Side-chain choices for an antibody against pullulanase

How does an antibody grip a surface where carboxylates lie among hydrophobic side chains and exposed backbone? Each asks for different chemistry, and this site on pullulanase from Bacillales presents all three, across loops, a strand and part of a helix.

Target sequence: MEITGHTVELLNDPTGIIEGDRYEFFLDLDLDEEDELYTEGGVKLRVLFAAHDGREWIANYDFIEAATGKAMGFALEEDEEKEVLDYCRTHKDA

Starting antibody Fv: VH: QVQLVQSGAEVKKPGASVKVSCKGSGYTFTDYTMHWVRQAPGQRLEWIGEIYPKNGKTKYNQKFKGRVTLTVDISASTAYMELSSLRSEDTAVYYCARGNKRIRSLIWGQGTLVTVSS VL: DVVMTQSPLSLPVTPGEPASISCRSSQSLVDPYGKTRLNWYLQKPGQSPQLLIYGASYRASGVPDRFSGSGSGTDFTLKISRVEAEDVGVYYCMQNLQLPVTFGQGTKVEIK

Structure prediction before any mutation:
């Protein structure tokens, strides 16, 4: 799994209930055809990235089939979670 | 296509050992865990353990620890489960199953009947 | 160990009618990211078990949309909206949140 691009948006909380900032990322992925995630239409990873009081974390995520927008219900492996967290941390302002 | 082909049925006496083989094809054998699961007549499916072929690392269900050994032969793309000190309650169908990374689901072999009788 | 309890254990069905299978876990199957670690398998006669549903509610590739999964936490349901003759076999729920991996008892679905 290789992250090849992204979009990011700082989410507005009109209720004022959520502490800290929330960023919605959509990560573009390059996958081997042997990967269970692989589809010809491509897969994106939607990440809800949170930042508050110097802490940064992944609040939730979904693998999205790019052609349909449907969630695929797949999970990240532990090393992939770390890679995604580091990516979001370094790209939240881009 | 991923295929898992297991060795044939075995008949054993109490106190003996059995070694079941599972040949994987249609995927990179070293990249996926191999699990072993059994079902005795009238009983649940029971997870026995797993082995990661790349480094030989194993995890065992504590119920079977001390009696089961999981190994691999990478050059033959084959996993093995050996169960020692057999008892009649070890009579079961034994499955190998390849793990999937994303959803941790299983792709199952055809099963191997092991019968333990005196 | 996480205990998985299926009901019913035997389910005779009439083709064209709906069917429902329950699975209950002794503890929550939700991981830290809100993913539910519950899978459903079908073993048709003479075949190996095949994945139907993963993550409680997601159909595996190639599975007809008459199959649906639902539930969260500890209570899960597999539904077949209109049973077909090819749906006979033994259905299992499985959790993979904690080792050892554990399974329900199985539900044998057969034609009346």

Every binding verdict here comes from a prediction, and the structures too are computed rather than measured. The prefixes H: and L: mark the antibody's heavy and light chains, and residues without a prefix belong to the target. Numbering runs sequentially along each chain. Each mutant is built from and compared with the template, the best design so far.

1. Problem: How is binding affected by H:K101T + L:Y54G? Solution: It isn't, really, by prediction, and the template stays. H:Lys101 in CDR-H3 rests against Glu77, whereas threonine only grazes Ala75 and Glu80. Glycine at framework position L:54 gives up the tyrosine's hydrogen bond to the Met72 backbone and nearly all its packing on Gly73 and Phe74. The pose shifts, however, and new hydrogen bonds may compensate: H:Tyr32 reaches Asp35, and H:Asn100 reaches Asp35 and Glu36.

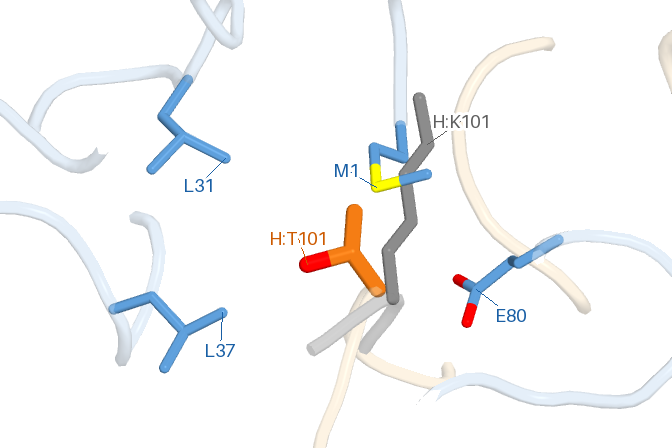
H:K101T with the old binder laid onto the new pose, showing the old side chain in gray, the new in orange, and target Met1, Leu31, Leu37 and Glu80 in blue. Each close-up shows one of several predicted models, with close polar atoms joined by dashes; the discussion ignores those that don't recur across predictions.

2. Problem: Might you tell me whether H:N100H + L:Y58M makes this a weaker binder? Solution: Not weaker, just about equivalent in the model, so neither mutation is kept. Histidine retains the asparagine's packing against Glu36 and adds a hydrogen bond to it. In CDR-L2, methionine keeps the tyrosine's contact with Met72 but loses Gly73, while H:Arg102 stops leaning on Glu36. Small gains and losses may cancel.

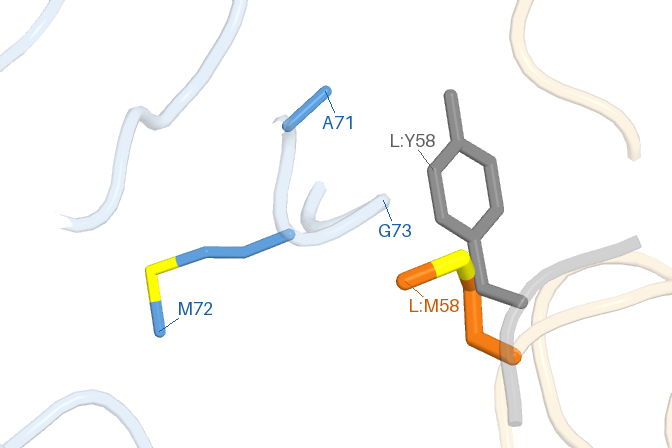
L:Y58M beside target Ala71, Met72 and Gly73.

3. Problem: Is the H:I103G + L:K35N mutant worse at binding than the template? Solution: Yes, it is predicted to be far worse. In the template, H:Ile103 covers Phe74, while L:Lys35 in CDR-L1 forms a salt bridge with Asp62, lies against Tyr61 and hydrogen-bonds to its backbone. Glycine has no side chain, and asparagine is short and neutral, so either loss could matter. The mutant yields no reliable structure to inspect.

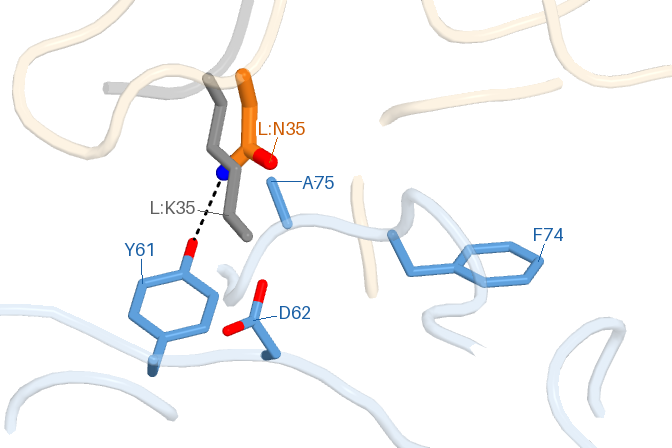
L:K35N with target Tyr61, Asp62, Phe74 and Ala75.

4. Problem: Hypothetically, would L:R37Y make binding worse or better? Solution: Better, as computed, and the mutation joins the template. Arginine at this CDR-L1 position hardly reaches Ala75, whereas tyrosine sits against it. L:Lys35 also gains contact with Ala75, and H:Thr28 gains a backbone hydrogen bond to Glu34. An alanine methyl group probably suits an aromatic ring better than a charged group, even on an acidic target.

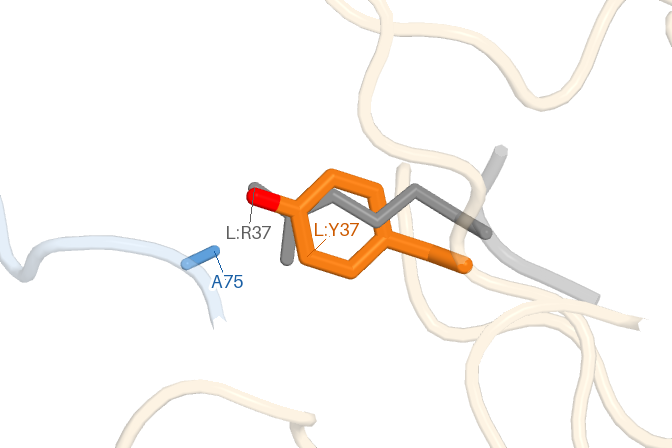
L:R37Y next to target Ala75.

5. Problem: L:Y33H would impair recognition of the target. True? Solution: Not true; predicted recognition stays steady, and the template keeps its tyrosine. L:Tyr33 nestles against Ile58, Tyr61 and Glu81 and hydrogen-bonds to Glu81. Histidine does all of this and adds a bond to the Ile58 backbone. Either ring appears adequate, since both combine a flat face with a hydrogen-bond donor.

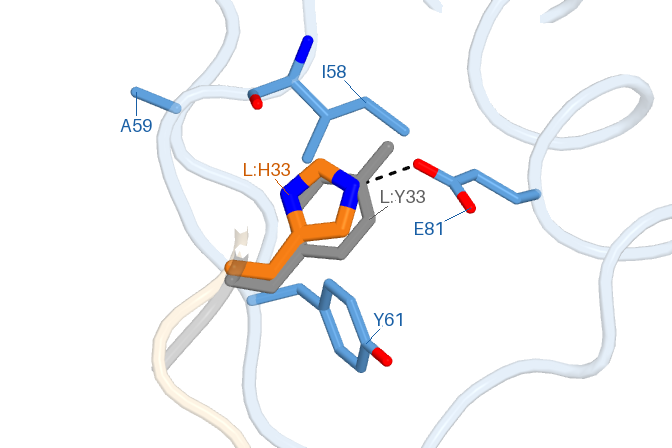
L:Y33H among target Ile58, Ala59, Tyr61 and Glu81.

6. Problem: How does L:Y33F + L:K35T affect binding? Solution: Negatively, in the prediction, so the pair is dropped. Phenylalanine preserves the ring's packing but lacks the hydroxyl that bonds to Glu81. Threonine only brushes Tyr61 and Ala75, losing the lysine's Asp62 salt bridge and Tyr61 backbone bond. Heavy-chain backbone bonds to Glu34 and Glu36 also vanish. Lost polar contacts are the likely cost, though the two mutations cannot be separated.

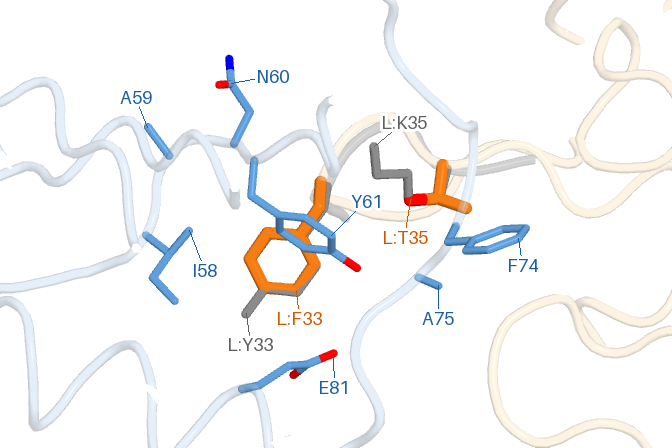
L:Y33F + L:K35T with target Ile58, Ala59, Asn60, Tyr61, Phe74, Ala75 and Glu81.

7. Problem: Could you tell me whether L:Y33S + L:K35M weakens the binder? Solution: Yes, it is expected to be far weaker, and no trustworthy pose emerges. Serine is probably too small to span Ile58, Tyr61 and Glu81 as tyrosine does. Methionine has roughly the reach of lysine, but no ammonium group to offer Asp62 or the Tyr61 backbone. The template stands.

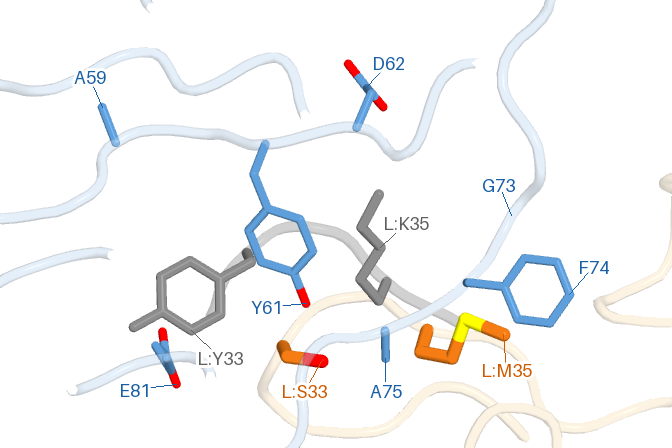
L:Y33S + L:K35M with target Ala59, Tyr61, Asp62, Gly73, Phe74, Ala75 and Glu81.

8. Problem: Does H:Y32W + L:Y33N bind worse than the template? Solution: Yes, worse as modelled. Tryptophan in CDR-H1 presses on Glu36, which H:Tyr32 only skims. Asparagine at L:33 keeps the Glu81 hydrogen bond and Tyr61 contact but loses packing on Ile58 and Glu81. Meanwhile L:Asp31 comes close to the like-charged Glu81, and L:Lys35 leaves Ala75. A hydrogen bond without the ring may be insufficient, although tryptophan could share the blame.

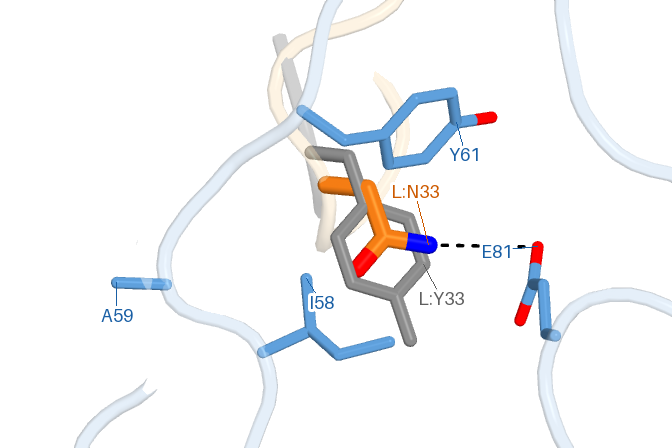
L:Y33N facing target Ile58, Ala59, Tyr61 and Glu81.

9. Problem: Suppose we make H:K101V + L:Y58A: is binding worse or better? Solution: Far worse, by prediction, with no dependable placement on the target. In the template, H:Lys101 contacts Glu77 and makes a backbone hydrogen bond to Glu36, while L:Tyr58 covers Met72 and Gly73. Mutant 1 tolerates losing that lysine, so suspicion leans toward the much smaller alanine, but valine is not cleared.

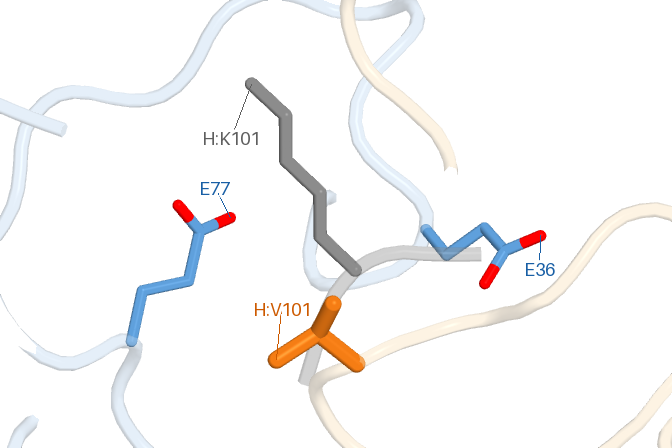
H:K101V near target Glu36 and Glu77.

10. Problem: L:Y58R would impair recognition. True or false? Solution: True; computed recognition is severely impaired, and the model cannot settle on a pose. The tyrosine lies over Met72 and Gly73, which offer no counter-charge. Since methionine is tolerated here in mutant 2, the trouble is more plausibly arginine's charge than the missing ring.

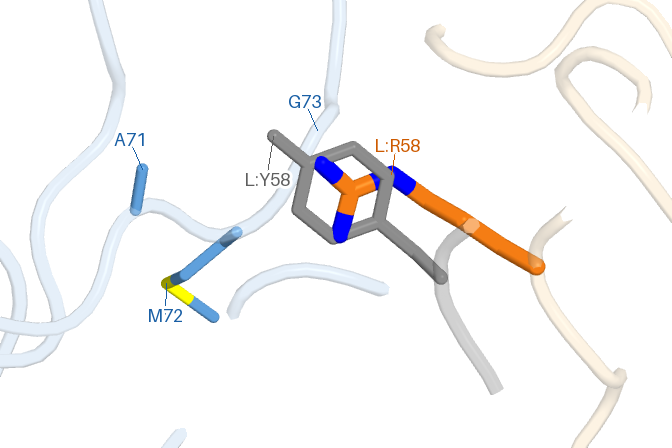
L:Y58R beside target Ala71, Met72 and Gly73.

11. Problem: How is binding affected by L:P32K? Solution: Positively, the prediction says, and this becomes the template. The CDR-L1 proline has no lasting contact with the target, and lysine only just reaches Ala59 and Glu81, while H:Thr28 loses its hydrogen bonds to Glu34. These contacts do not explain the gain. Longer-range attraction to the acidic surface or a freer loop backbone might contribute.

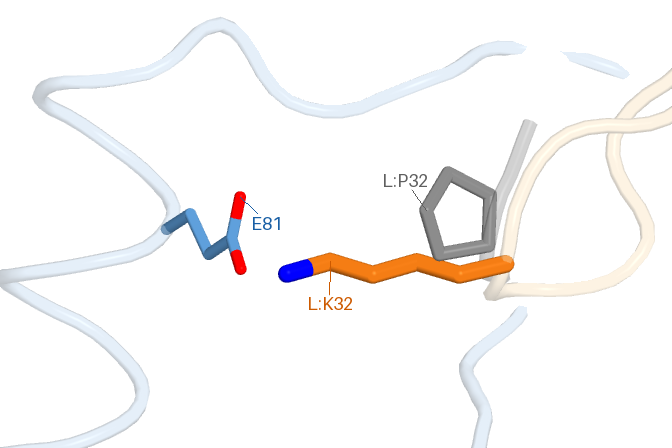
L:P32K with target Glu81.

12. Problem: I wonder, does H:N100D + H:R102D give a weaker binder? Solution: Yes, a far weaker one in the model. H:Arg102 forms salt bridges with Asp35 and Glu80; aspartate puts negative charge beside both and loses packing on Phe74 and Ala75, although the backbone bond to Ala75 survives. H:Asp100 likewise confronts Glu36, where the neutral asparagine rests, and H:Arg98 loses its bridge to Glu36. Charge repulsion is the natural reading.

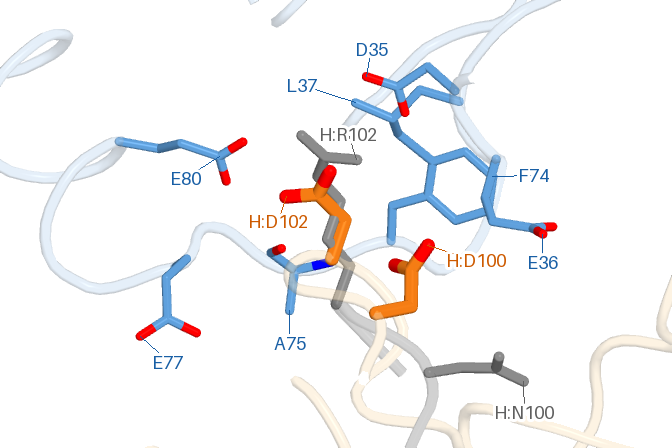
H:N100D + H:R102D among target Asp35, Glu36, Leu37, Phe74, Ala75, Glu77 and Glu80.

13. Problem: Is H:N100P + L:Y58R a poorer binder than the template? Solution: Yes, it is computed to be far poorer. Proline touches Glu36 much as asparagine does. L:Tyr58 now spans Ala71, Met72 and Gly73, but arginine holds only Met72, and L:Tyr54 slips off Gly73. Given mutant 10, arginine could account for the drop, leaving proline's effect unknown.

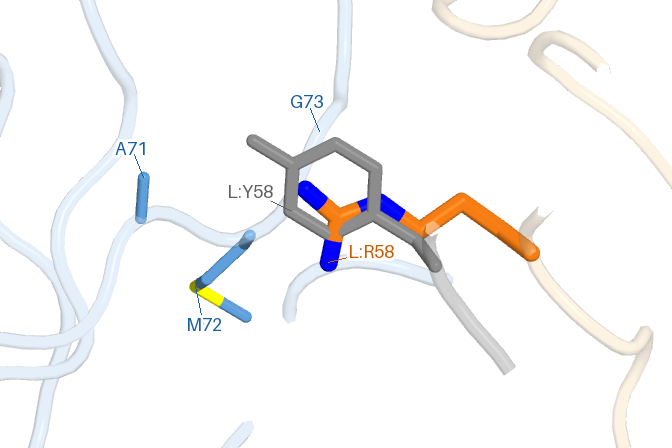
L:Y58R with target Ala71, Met72 and Gly73.

14. Problem: Would H:Y32V + L:Y37W make binding worse or better? Solution: Neither, as predicted, so the template is unchanged. Valine gives up only the tyrosine's faint touch on Glu36, and tryptophan takes over the contact of L:Tyr37 with Ala75. Nearby, H:Arg102 trades its Ala75 packing and Glu77 bond for another bond to the Ala75 backbone. Position L:37 seems to accept either large aromatic residue.

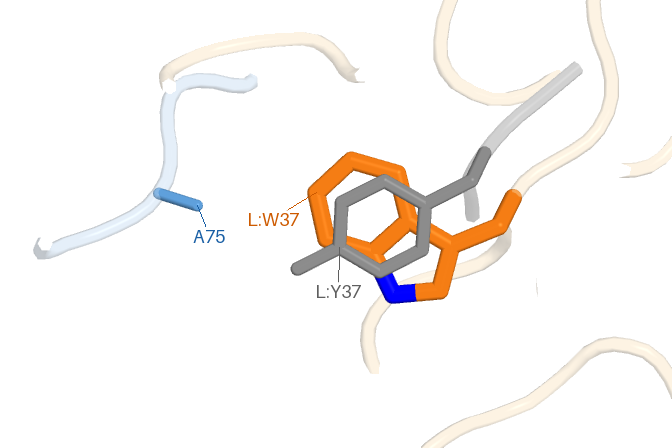
L:Y37W next to target Ala75.

15. Problem: H:I103Q + L:Y58R would impair recognition. Is that so? Solution: It is; predicted recognition suffers greatly. Glutamine still lies against Phe74, as isoleucine does. Arginine contacts Met72 and Gly73 and even hydrogen-bonds to the Ala71 backbone, but L:Tyr54 again loses Gly73, and H:Arg102 loses packing on Ala75. One hydrogen bond may not repay stripping water from a charge, and a polar glutamine on Phe74 may add to the cost.

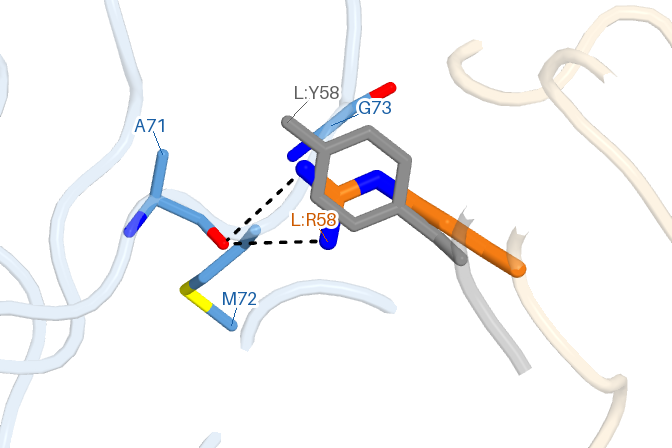
L:Y58R alongside target Ala71, Met72 and Gly73.

16. Problem: How does H:N100L + L:Y58F affect binding? Solution: Positively, in the model, and both mutations are kept. Leucine rests on Asp35 instead of Glu36, while phenylalanine keeps the tyrosine's hold on Met72 and Gly73 but not Ala71. H:Thr28 and H:Tyr32 gain hydrogen bonds to Glu34, whereas H:Arg98 loses its Glu36 bridge and H:Arg102 its packing on Leu37 and Ala75. The heavy-chain rearrangement may be favorable on balance, but neither mutation can be credited alone.

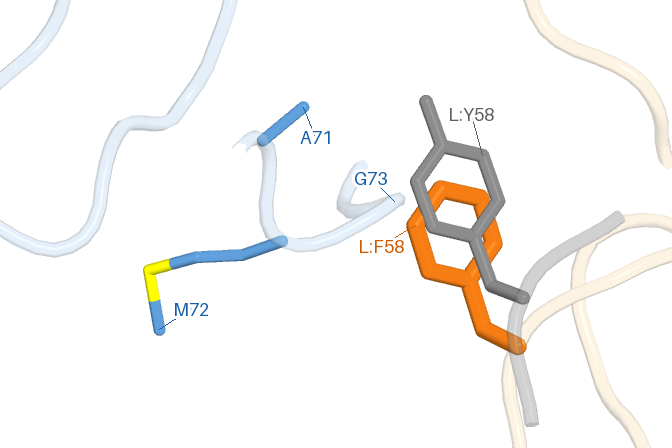
L:Y58F beside target Ala71, Met72 and Gly73.

The best design overall is mutant 16, carrying H:N100L + L:P32K + L:R37Y + L:Y58F. It is predicted to bind far better than the start, with a confidently modelled interface.

Final sequence: VH: QVQLVQSGAEVKKPGASVKVSCKGSGYTFTDYTMHWVRQAPGQRLEWIGEIYPKNGKTKYNQKFKGRVTLTVDISASTAYMELSSLRSEDTAVYYCARGLKRIRSLIWGQGTLVTVSS VL: DVVMTQSPLSLPVTPGEPASISCRSSQSLVDKYGKTYLNWYLQKPGQSPQLLIYGASFRASGVPDRFSGSGSGTDFTLKISRVEAEDVGVYYCMQNLQLPVTFGQGTKVEIK

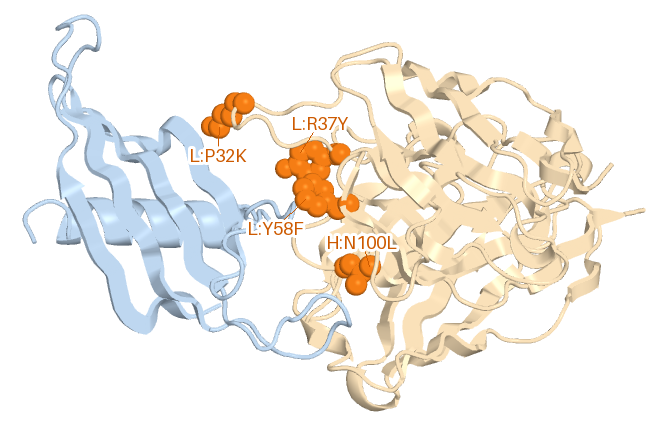
The final complex, with the target in pale blue, the binder in pale orange and side chains that differ from the start as orange spheres.

What, then, does this target want? The predictions favor positive charge where a carboxylate can answer it: in the final design, H:Arg102 pairs with Glu80, H:Arg98 with Asp35 and L:Lys35 with Asp62. Lysine is also preferred to proline at L:32, despite little contact. At L:33 they favor a ring that can hydrogen-bond to Glu81, either tyrosine or histidine.

Along Met72 to Ala75, they favor sizeable uncharged side chains: phenylalanine, tyrosine or methionine at L:58, tyrosine or tryptophan at L:37, and probably isoleucine at H:103. Leucine at H:100 does well in the company of L:Phe58.

The clearest thing to avoid is arginine at L:58. Paired mutations also argue against aspartates at H:100 and H:102, replacing L:Lys35, and shrinking L:33, L:58 or H:103. Even on so acidic a target, the predicted value of a positive charge depends on where it sits.